# Substitutions at a nanobody interface with an FkbM family methyltransferase

The starting design was a nanobody (VHH) modelled against an FkbM family methyltransferase from Frankiaceae, with its CDR2 lying along a target strand and its CDR1 against nearby loops and a helix. All structures and binding outcomes described here came from computation, not experiment.

Target sequence: MALTSSLAERIPDKVFASAIAYAHRRFEPILSQVRMFVDPHQTAVDVGAWYGPWTYWLSRVARSVVTVEANPELADFVARTAPSNVTVVPKAASDTAGTARLWLPPGGRGTEGRASLLRPTGRDAAGASAAEGRTVDVETIRLDSLDLRDVGLIKVDVEGHELAVLRGAEGLVRRFRPVLVVEVEDARSPAADTLDLLASWGYEGTFHLDGVWHRLEGFDLVGHQRGMEAVAQHGYLRAVAEGTGDSYVNTIVFRPRAARI

Starting nanobody: QVQLQESGGGLVQAGGSLRLSCAASERISNFYYMGWFRQAPGREREFLAQIDGRGYLSYYAESVKDRTTISRDNAKNTVYLEMNNLNADDTGIYFCAASRRPLRGSSESYVYWGQGTQVTVSS

Co-folded model of the target and the binder:
């Protein structure tokens, strides 16, 4: 039986943050290996934090974490629950500074409180129009404008806006050559555009599938995603319980290519 | 080979509302931005609104943001423009456009264009 909305809202914030961090590690097993990508003397940046599972694990290994989350309610949640080495920026990372409207789908992942995690996907907002959700006015920023120093890792997962976030971080990327952990989801925005940008910056990708690391080069990512479309339609808790998170590839770890002599 | 087709134009009373549709010949998630522009007689094409591939962020021209909404339905491969409180200055041809790159607000950044649909606001 799923928790009622009343019971879900009674869980203390820090307990919920910890629970979602551990549950999300099953959904995204790369999180169990975050030490492979993070220099403990450098800053990690978590863009699109949601309830903060990446922030949670990054804060335990990085010197500091900067969390950029556009949804004001989620940004506030992370600020209340994160350790003292985390700074939360309640803004939308993008390619330009300014204002925009952030769309919050009805019943989407974490956009309407904790109880939304219990809703079956067959009745929720997958493919919903803006008329079925709500919008909030948000400030947009470029990551370059944050005057960050010594950045070792940037994670980007912003519902199909990743290319704009990356373009707004070009200065950071060229200066610090961080590990880039990027959600690449062709159904939300063209995968090729993101892959081409990162290749132009001298980056190459790897991904985790069924317990093994693979090179992105030569892998038909789009074909894989088309063949696995049903995976994206499962409810969050069911996907965690069934262990299906490691059979679908949308999170790519990009590193600068090694110099060739 | 990408085709964009606008519909929903026509004659509208001042103070009324319009809802335009733009149907695409391929998945609209293939485009990074989709947007709406308009052109009044004798004027340059004017940006109205744009929306990213999933509808995560939408952007509006300041002159219309208070009465305008852009939205998308990926299942129907369609982008919509709703505009309220129409006046005579809203008369013109309305164009749907698409881009595969994250560029804002400039008609020069959009590669694919529809044929346009006429909107005429009467008093």
């Amino acid at each position: 039986m799923a928790l009622t909305s009343s019971l879900a809202e009674r869980i203390p914030d820090k307990v919920f943050a910890s629970a979602i961090a551990y549950a999300h590690r099953r959904f995204e097993p790369i999180l169990s290996q975050v030490r492979m990508f993070v220099d403990p003397h450098q800053t990690a940046v978590d863009v699109g934090a949601w309830y903060g599972p990446w922030t949670y694990w990054l804060s335990r290994v990085a010197r500091s974490v900067v969390t950029v989350e556009a949804n004001p309610e989620l940004a506030d949640f992370v600020a209340r629950t994160a350790p003292s080495n985390v700074t939360v920026v309640p803004k939308a990372a993008s390619d330009t500074a300014g204002t925009a409207r952030l769309w919050l789908p009805p019943g989407g992942r974490g956009t309407e409180g904790r109880a939304s995690l219990l809703r079956p996907t067959g009745r929720d907002a997958a493919g919903a129009s803006a008329a079925e959700g709500r919008t909030v006015d948000v400030e947009t920023i470029r990551l370059d404008s944050l005057d960050l120093r010594d950045v070792g890792l940037i994670k980007v997962d912003v519902e199909g806006h990743e290319l704009a976030v990356l373009r707004g971080a070009e200065g950071l990327v060229r200066r610090f050559r961080p590990v880039l952990v990027v959600e690449v989801e062709d159904a939300r925005s063209p995968a090729a555009d993101t892959l081409d940008l990162l290749a132009s910056w001298g980056y190459e990708g790897t991904f985790h599938l069924d317990g093994v690391w693979h090179r992105l080069e030569g892998f038909d990512l789009v074909g894989h995603q088309r063949g696995m479309e049903a995976v994206a339609q499962h409810g969050y808790l069911r996907a965690v319980a069934e262990g299906t998170g490691d059979s679908y590839v949308n999170t790519i770890v990009f590193r600068p290519r090694a110099a060739r002599i | 080979q990408v085709q964009l087709q606008e519909s929903g134009g026509g004659l509208v009373q001042a103070g009324g509302s319009l809802r335009l549709s733009c149907a695409a010949s391929e998945r609209i998630s293939n485009f990074y931005y989709m947007g709406w522009f308009r052109q009044a007689p004798g004027r340059e094409r004017e940006f109205l609104a744009q929306i990213d591939g999933r509808g995560y962020l939408s952007y509006y021209a300041e002159s219309v943001k208070d009465r305008t909404t852009i939205s998308r339905d990926n299942a129907k491969n369609t982008v919509y423009l709703e505009m309220n409180n129409l006046n005579a200055d809203d008369t013109g041809i309305y164009f749907c456009a698409a881009s595969r790159r994250p560029l804002r607000g400039s008609s020069e950044s959009y590669v694919y264009w529809g044929q346009g649909t006429q909107v005429t606001v009467s008093s």

Residues were numbered sequentially along each chain, without an antibody scheme. Binder Tyr56 and Ser58 paired backbone to backbone with target Trp103 and Arg101, respectively. Between them, Leu57 rested on target Ala92, Ala100, Leu102 and His161. Binder Tyr32 lay against target Leu163 and Ala164, while framework residues Tyr60, Lys65 and Thr68 met target Arg101.

## The three CDRs

Step 1 made Arg101→Ser in the binder's CDR3, where the arginine had no consistent target contact. Predicted binding was greatly reduced, and no reliable complex emerged. Direct contacts did not explain this result.

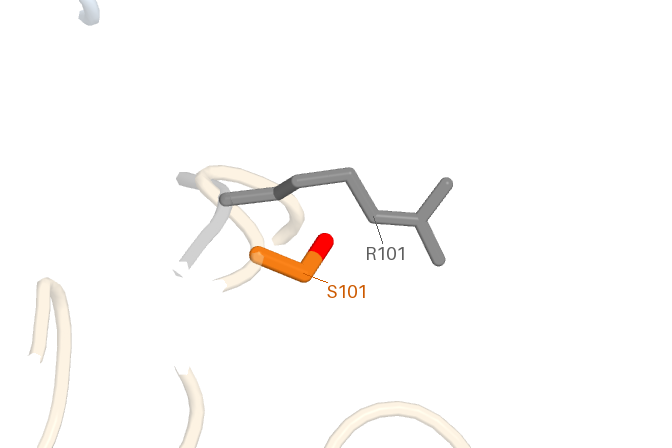
Binder Arg101→Ser, with the old side chain gray and the new one orange; target residues, blue in close-ups, were too distant to be drawn. In every panel, a dashed line is a polar contact in that particular model; the description keeps to bonds found in a majority of the models.

Step 2 combined Arg27→Lys and Tyr59→Thr. The arginine had sat near the like-charged target Arg226, and the tyrosine had hydrogen-bonded to target Ser94 and covered Ala100. The pair sharply reduced predicted binding, leaving the nanobody's placement uncertain. Threonine may have been too short to replace the ring, but the two effects were not separated.

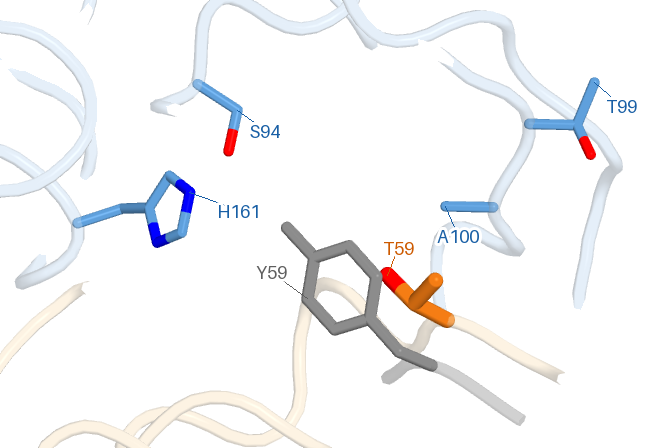
Tyr59→Thr beside target Ser94, Thr99, Ala100 and His161.

In step 3, Tyr56→Val replaced a ring lying against target Leu102, Val158, Glu159 and His161. Predicted binding was strongly reduced. No dependable pose was found, perhaps because a short, branched side chain could not span this surface.

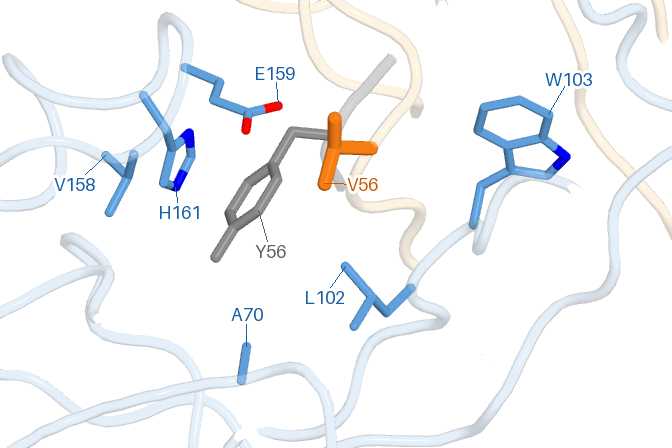
Tyr56→Val with target Leu102, Trp103, Val158, Glu159 and His161.

Step 4, Arg54→Ser, removed a side chain that formed a salt bridge with target Glu159 and also pressed against the positive target Arg188. Predicted binding was greatly improved, and this variant became the working design. Ser54 settled against target Gly160. Binder Tyr32 gained a hydrogen bond to target Asp95 and lost one to the Ala164 backbone, while binder Pro102 left target Leu163. Relief from repulsion or crowding probably outweighed the lost salt bridge.

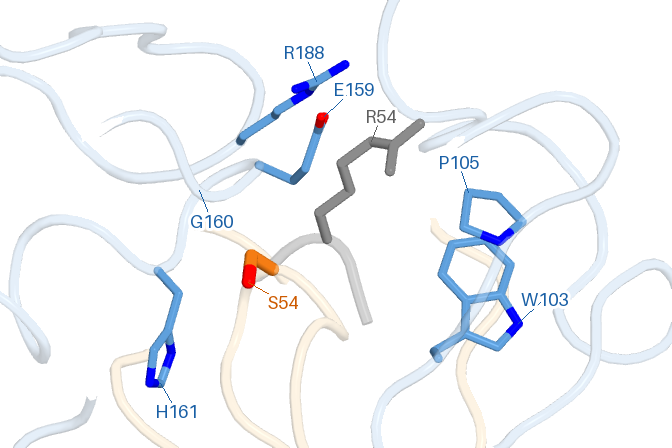
Arg54→Ser near target Glu159, Gly160 and Arg188.

Step 5 paired Gly53→Ala with Ser54→Met. The glycine had no regular partner, whereas the serine touched target Gly160. A large reduction in predicted binding followed. Ala53 grazed target Arg188 and Ser189, Met54 leaned on Arg188, and binder Ser29 lost its hydrogen bond to the target Ala187 backbone. Added bulk at either position may have disturbed the fit against this loop.

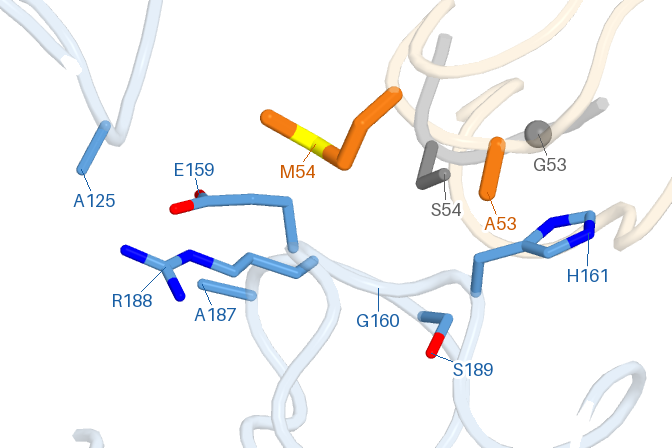
Gly53→Ala and Ser54→Met with target Gly160, Ala187, Arg188 and Ser189.

Step 6 introduced Arg101→Ser and Pro102→Arg in CDR3. Of the old residues, only the proline had a steady contact, with target Arg167. Predicted binding was improved, and both substitutions were kept. Ser101 hydrogen-bonded to target Asp193 and, through its backbone, to Arg167, which binder Arg102 only brushed. The pair may have let the loop settle closer to these helices. The contrast with step 1 suggested that Ser101 depended on its context, which now included both Arg102 and Ser54.

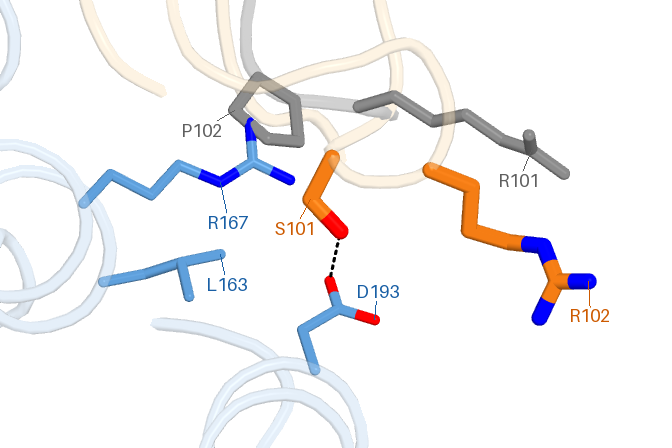
Arg101→Ser and Pro102→Arg near target Leu163, Arg167 and Asp193, with the old binder laid onto the new pose.

## The target strand and neighbouring loops

Step 7 made Tyr56→Arg, exchanging the ring that covered target Leu102, Val158, Glu159 and His161. Predicted binding was essentially unchanged, and the working design retained tyrosine. Arg56 preserved the backbone bond to target Trp103 and the packing against Leu102 and Glu159. Binder Ser29 gained contact with target Arg188, while Leu57 lost target Ala100. A long side chain with a charge complementary to Glu159 could apparently stand in for the ring.

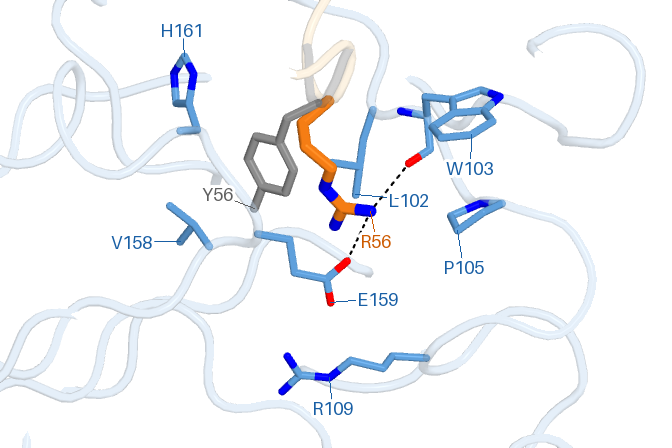
Tyr56→Arg beside target Leu102, Trp103 and Glu159.

In step 8, Gly53→Pro altered a residue that only skimmed target Arg188. Predicted binding was severely reduced, with no well-defined complex. Proline's ring may have crowded the site or forbidden a backbone shape that CDR2 needed.

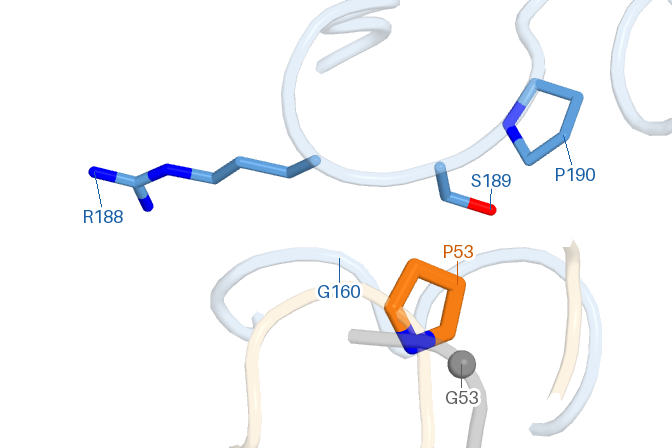
Gly53→Pro near target Gly160, Arg188, Ser189 and Pro190.

Step 9, Tyr59→Ser, shortened the side chain that reached target Ser94 and Ala100. This greatly reduced predicted binding. The nanobody could not be placed reliably, suggesting that a hydroxyl was insufficient without the ring's reach and packing surface.

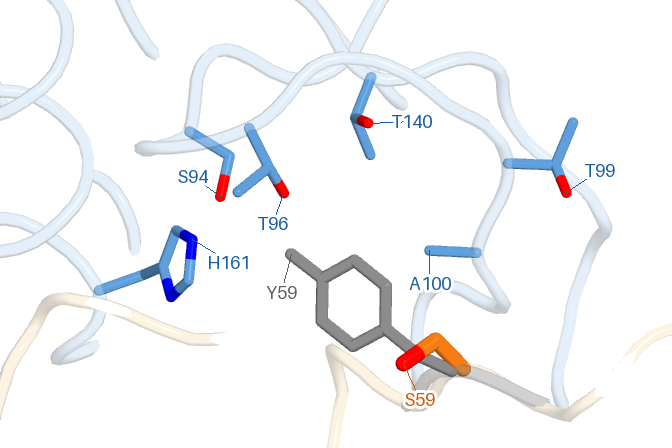
Tyr59→Ser with target Ser94, Thr96, Thr99 and Ala100.

Step 10 made Ser29→His in CDR1, where serine hydrogen-bonded to the target Ala187 backbone. Predicted binding stayed about level, and the substitution was not retained. His29 lay against target Ala187 and Arg188, so new packing plausibly offset the missing bond.

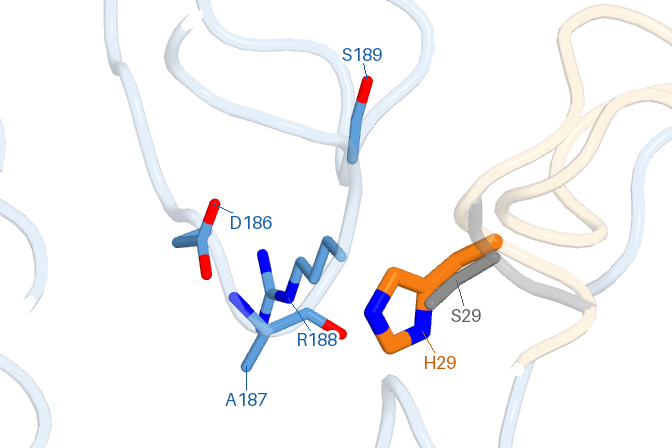
Ser29→His beside target Asp186, Ala187, Arg188 and Ser189.

In step 11, Ser58→Glu changed a residue whose backbone paired with that of target Arg101. Predicted binding was effectively unchanged, so serine stayed. Glu58 kept the pairing, as might be expected of a main-chain interaction. Elsewhere, binder Ser29 met target Arg188, and binder Arg27 no longer lay near target Arg226.

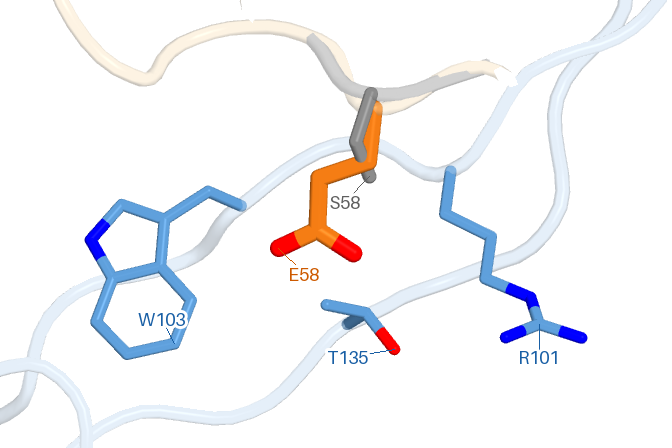
Ser58→Glu with target Arg101, Trp103 and Thr135.

Step 12 introduced Tyr59→Val at the contact with target Ser94 and Ala100. Predicted binding was heavily reduced, and no convincing pose remained. Like the small polar serine, a small hydrophobic residue seemed unable to fill the tyrosine's place.

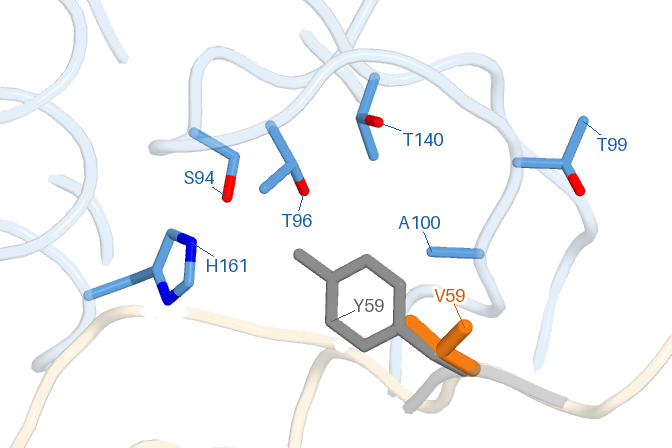
Tyr59→Val near target Ser94, Thr96, Thr99 and Ala100.

Step 13 combined Tyr56→Asp and Ser101→Thr. The tyrosine had covered the target patch around Leu102 and Glu159, and the serine had bonded to target Arg167 and Asp193. Together they greatly reduced predicted binding, and the complex could not be modelled with confidence. A short, negative side chain near Glu159 was a plausible cause, although threonine could also have contributed.

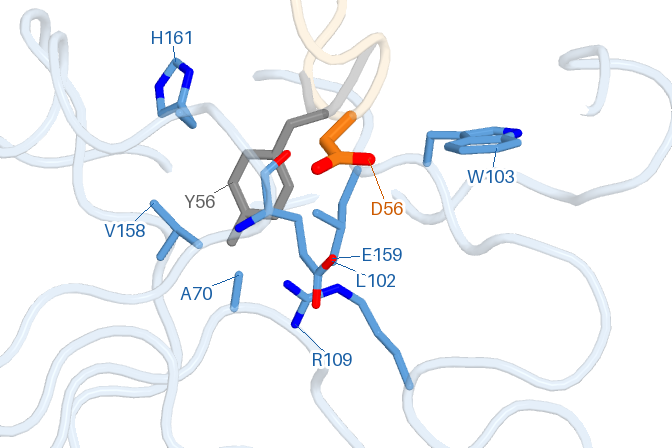
Tyr56→Asp with target Leu102, Val158, Glu159 and His161.

## CDR2 around target His161 and Trp103

Step 14, Asp52→Tyr, replaced a residue that touched and hydrogen-bonded to target His161. Predicted binding was improved, and Tyr52 joined the working design. It hydrogen-bonded to target Asp95 and rested against both Asp95 and His161. Binder Tyr59 gained packing with target Thr99 but lost its bond to Ser94. Binder Tyr33 lost a bond to target Asp95, and binder Arg27 moved clear of target Arg226. The gain probably reflected broader packing and the removal of a negative charge near Asp95.

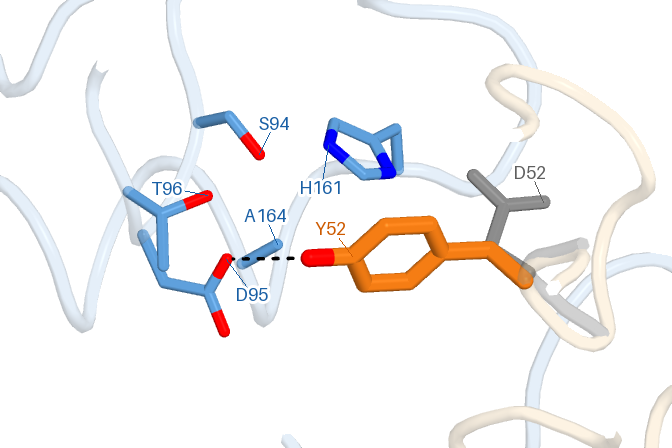
Asp52→Tyr beside target Ser94, Asp95 and His161.

Step 15 joined Gly55→Asn with Tyr56→Arg. The glycine had lightly contacted target Trp103, next to the tyrosine's patch of Leu102, Val158, Glu159 and His161. Predicted binding was sharply reduced. Asn55 found no stable partner, and Arg56 held only its backbone bond to Trp103. Binder Ser58 gained a bond to the target Arg101 backbone, but Ser29 lost its bond to target Ala187 and Leu57 its contact with target Ala100. Arginine's tolerance in step 7 cast suspicion on the loss of glycine, although the arrival of Tyr52 made that comparison inexact.

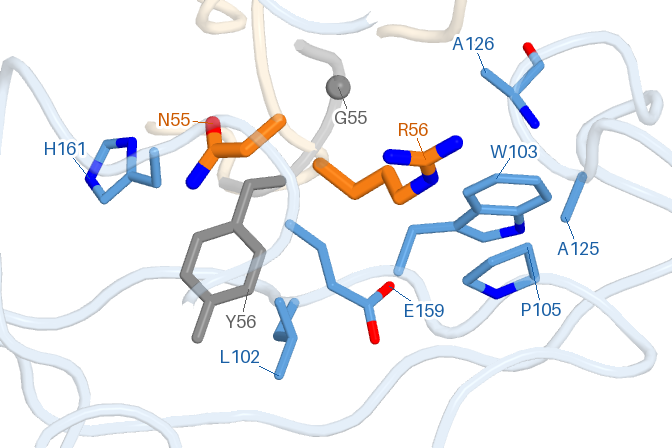
Gly55→Asn and Tyr56→Arg with target Leu102, Trp103, Glu159 and His161.

Step 16 made Ser58→Phe at the backbone pairing with target Arg101. The result was a large reduction in predicted binding. Phe58 kept the pairing and lay against target Arg101, Trp103 and Thr135, while binder Tyr32 gained packing with target Asp95. However, the backbone of framework Thr68 lost its bond to target Arg101. The ring may have disturbed that arginine, costing more than the added contacts supplied.

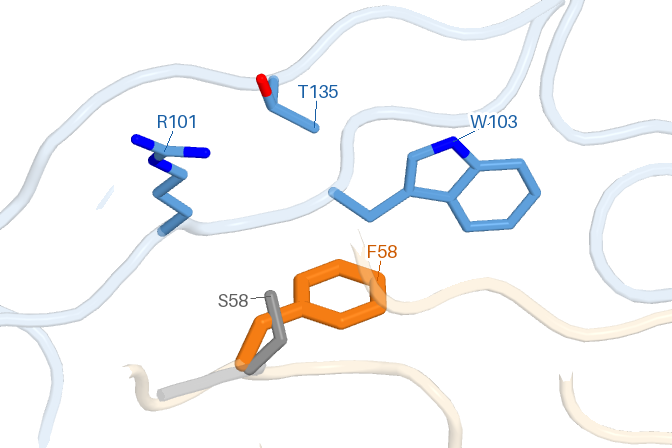
Ser58→Phe beside target Arg101, Trp103 and Thr135.

## The whole interface

The best design was that of step 14, carrying Asp52→Tyr, Arg54→Ser, Arg101→Ser and Pro102→Arg. Its predicted binding was greatly improved over the start, and its interface was modelled with confidence.

Final nanobody: QVQLQESGGGLVQAGGSLRLSCAASERISNFYYMGWFRQAPGREREFLAQIYGSGYLSYYAESVKDRTTISRDNAKNTVYLEMNNLNADDTGIYFCAASRSRLRGSSESYVYWGQGTQVTVSS

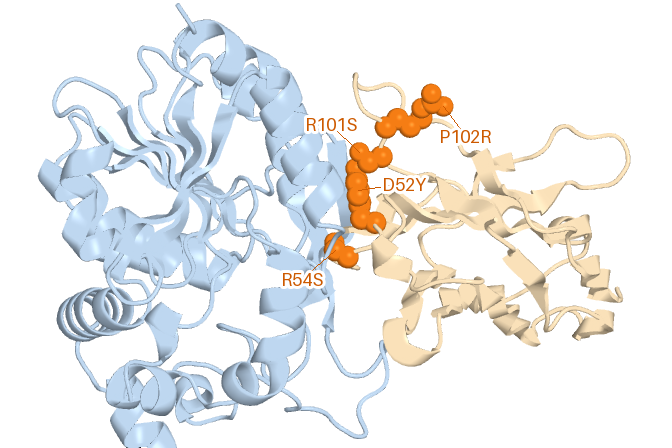
The final complex, with the target pale blue, the binder pale orange and side chains differing from the start as orange spheres.

In this model, binder Arg27 formed a salt bridge with target Asp186, and Tyr59 hydrogen-bonded to target Thr96. In CDR3, Ser101, Ser107 and the Arg102 backbone bonded to target Arg167, while Ser101 and Leu103 rested on target Asp193 and Asp196, respectively.

Overall, the predictions favored an interface carried by CDR2, with its backbone paired to the target strand and tyrosines at binder positions 52, 56 and 59. Leu57 and Tyr32 supplied further packing but were never varied. The models also favored small residues in the turn, namely Gly53, Ser54 and, less certainly, Gly55, along with Ser101 and Arg102 as a pair. His29, Arg56 and Glu58 were each tolerated without gain. The predictions argued against short side chains at 56 or 59, proline at 53, arginine at 54 beside target Arg188, and a bulky ring at 58.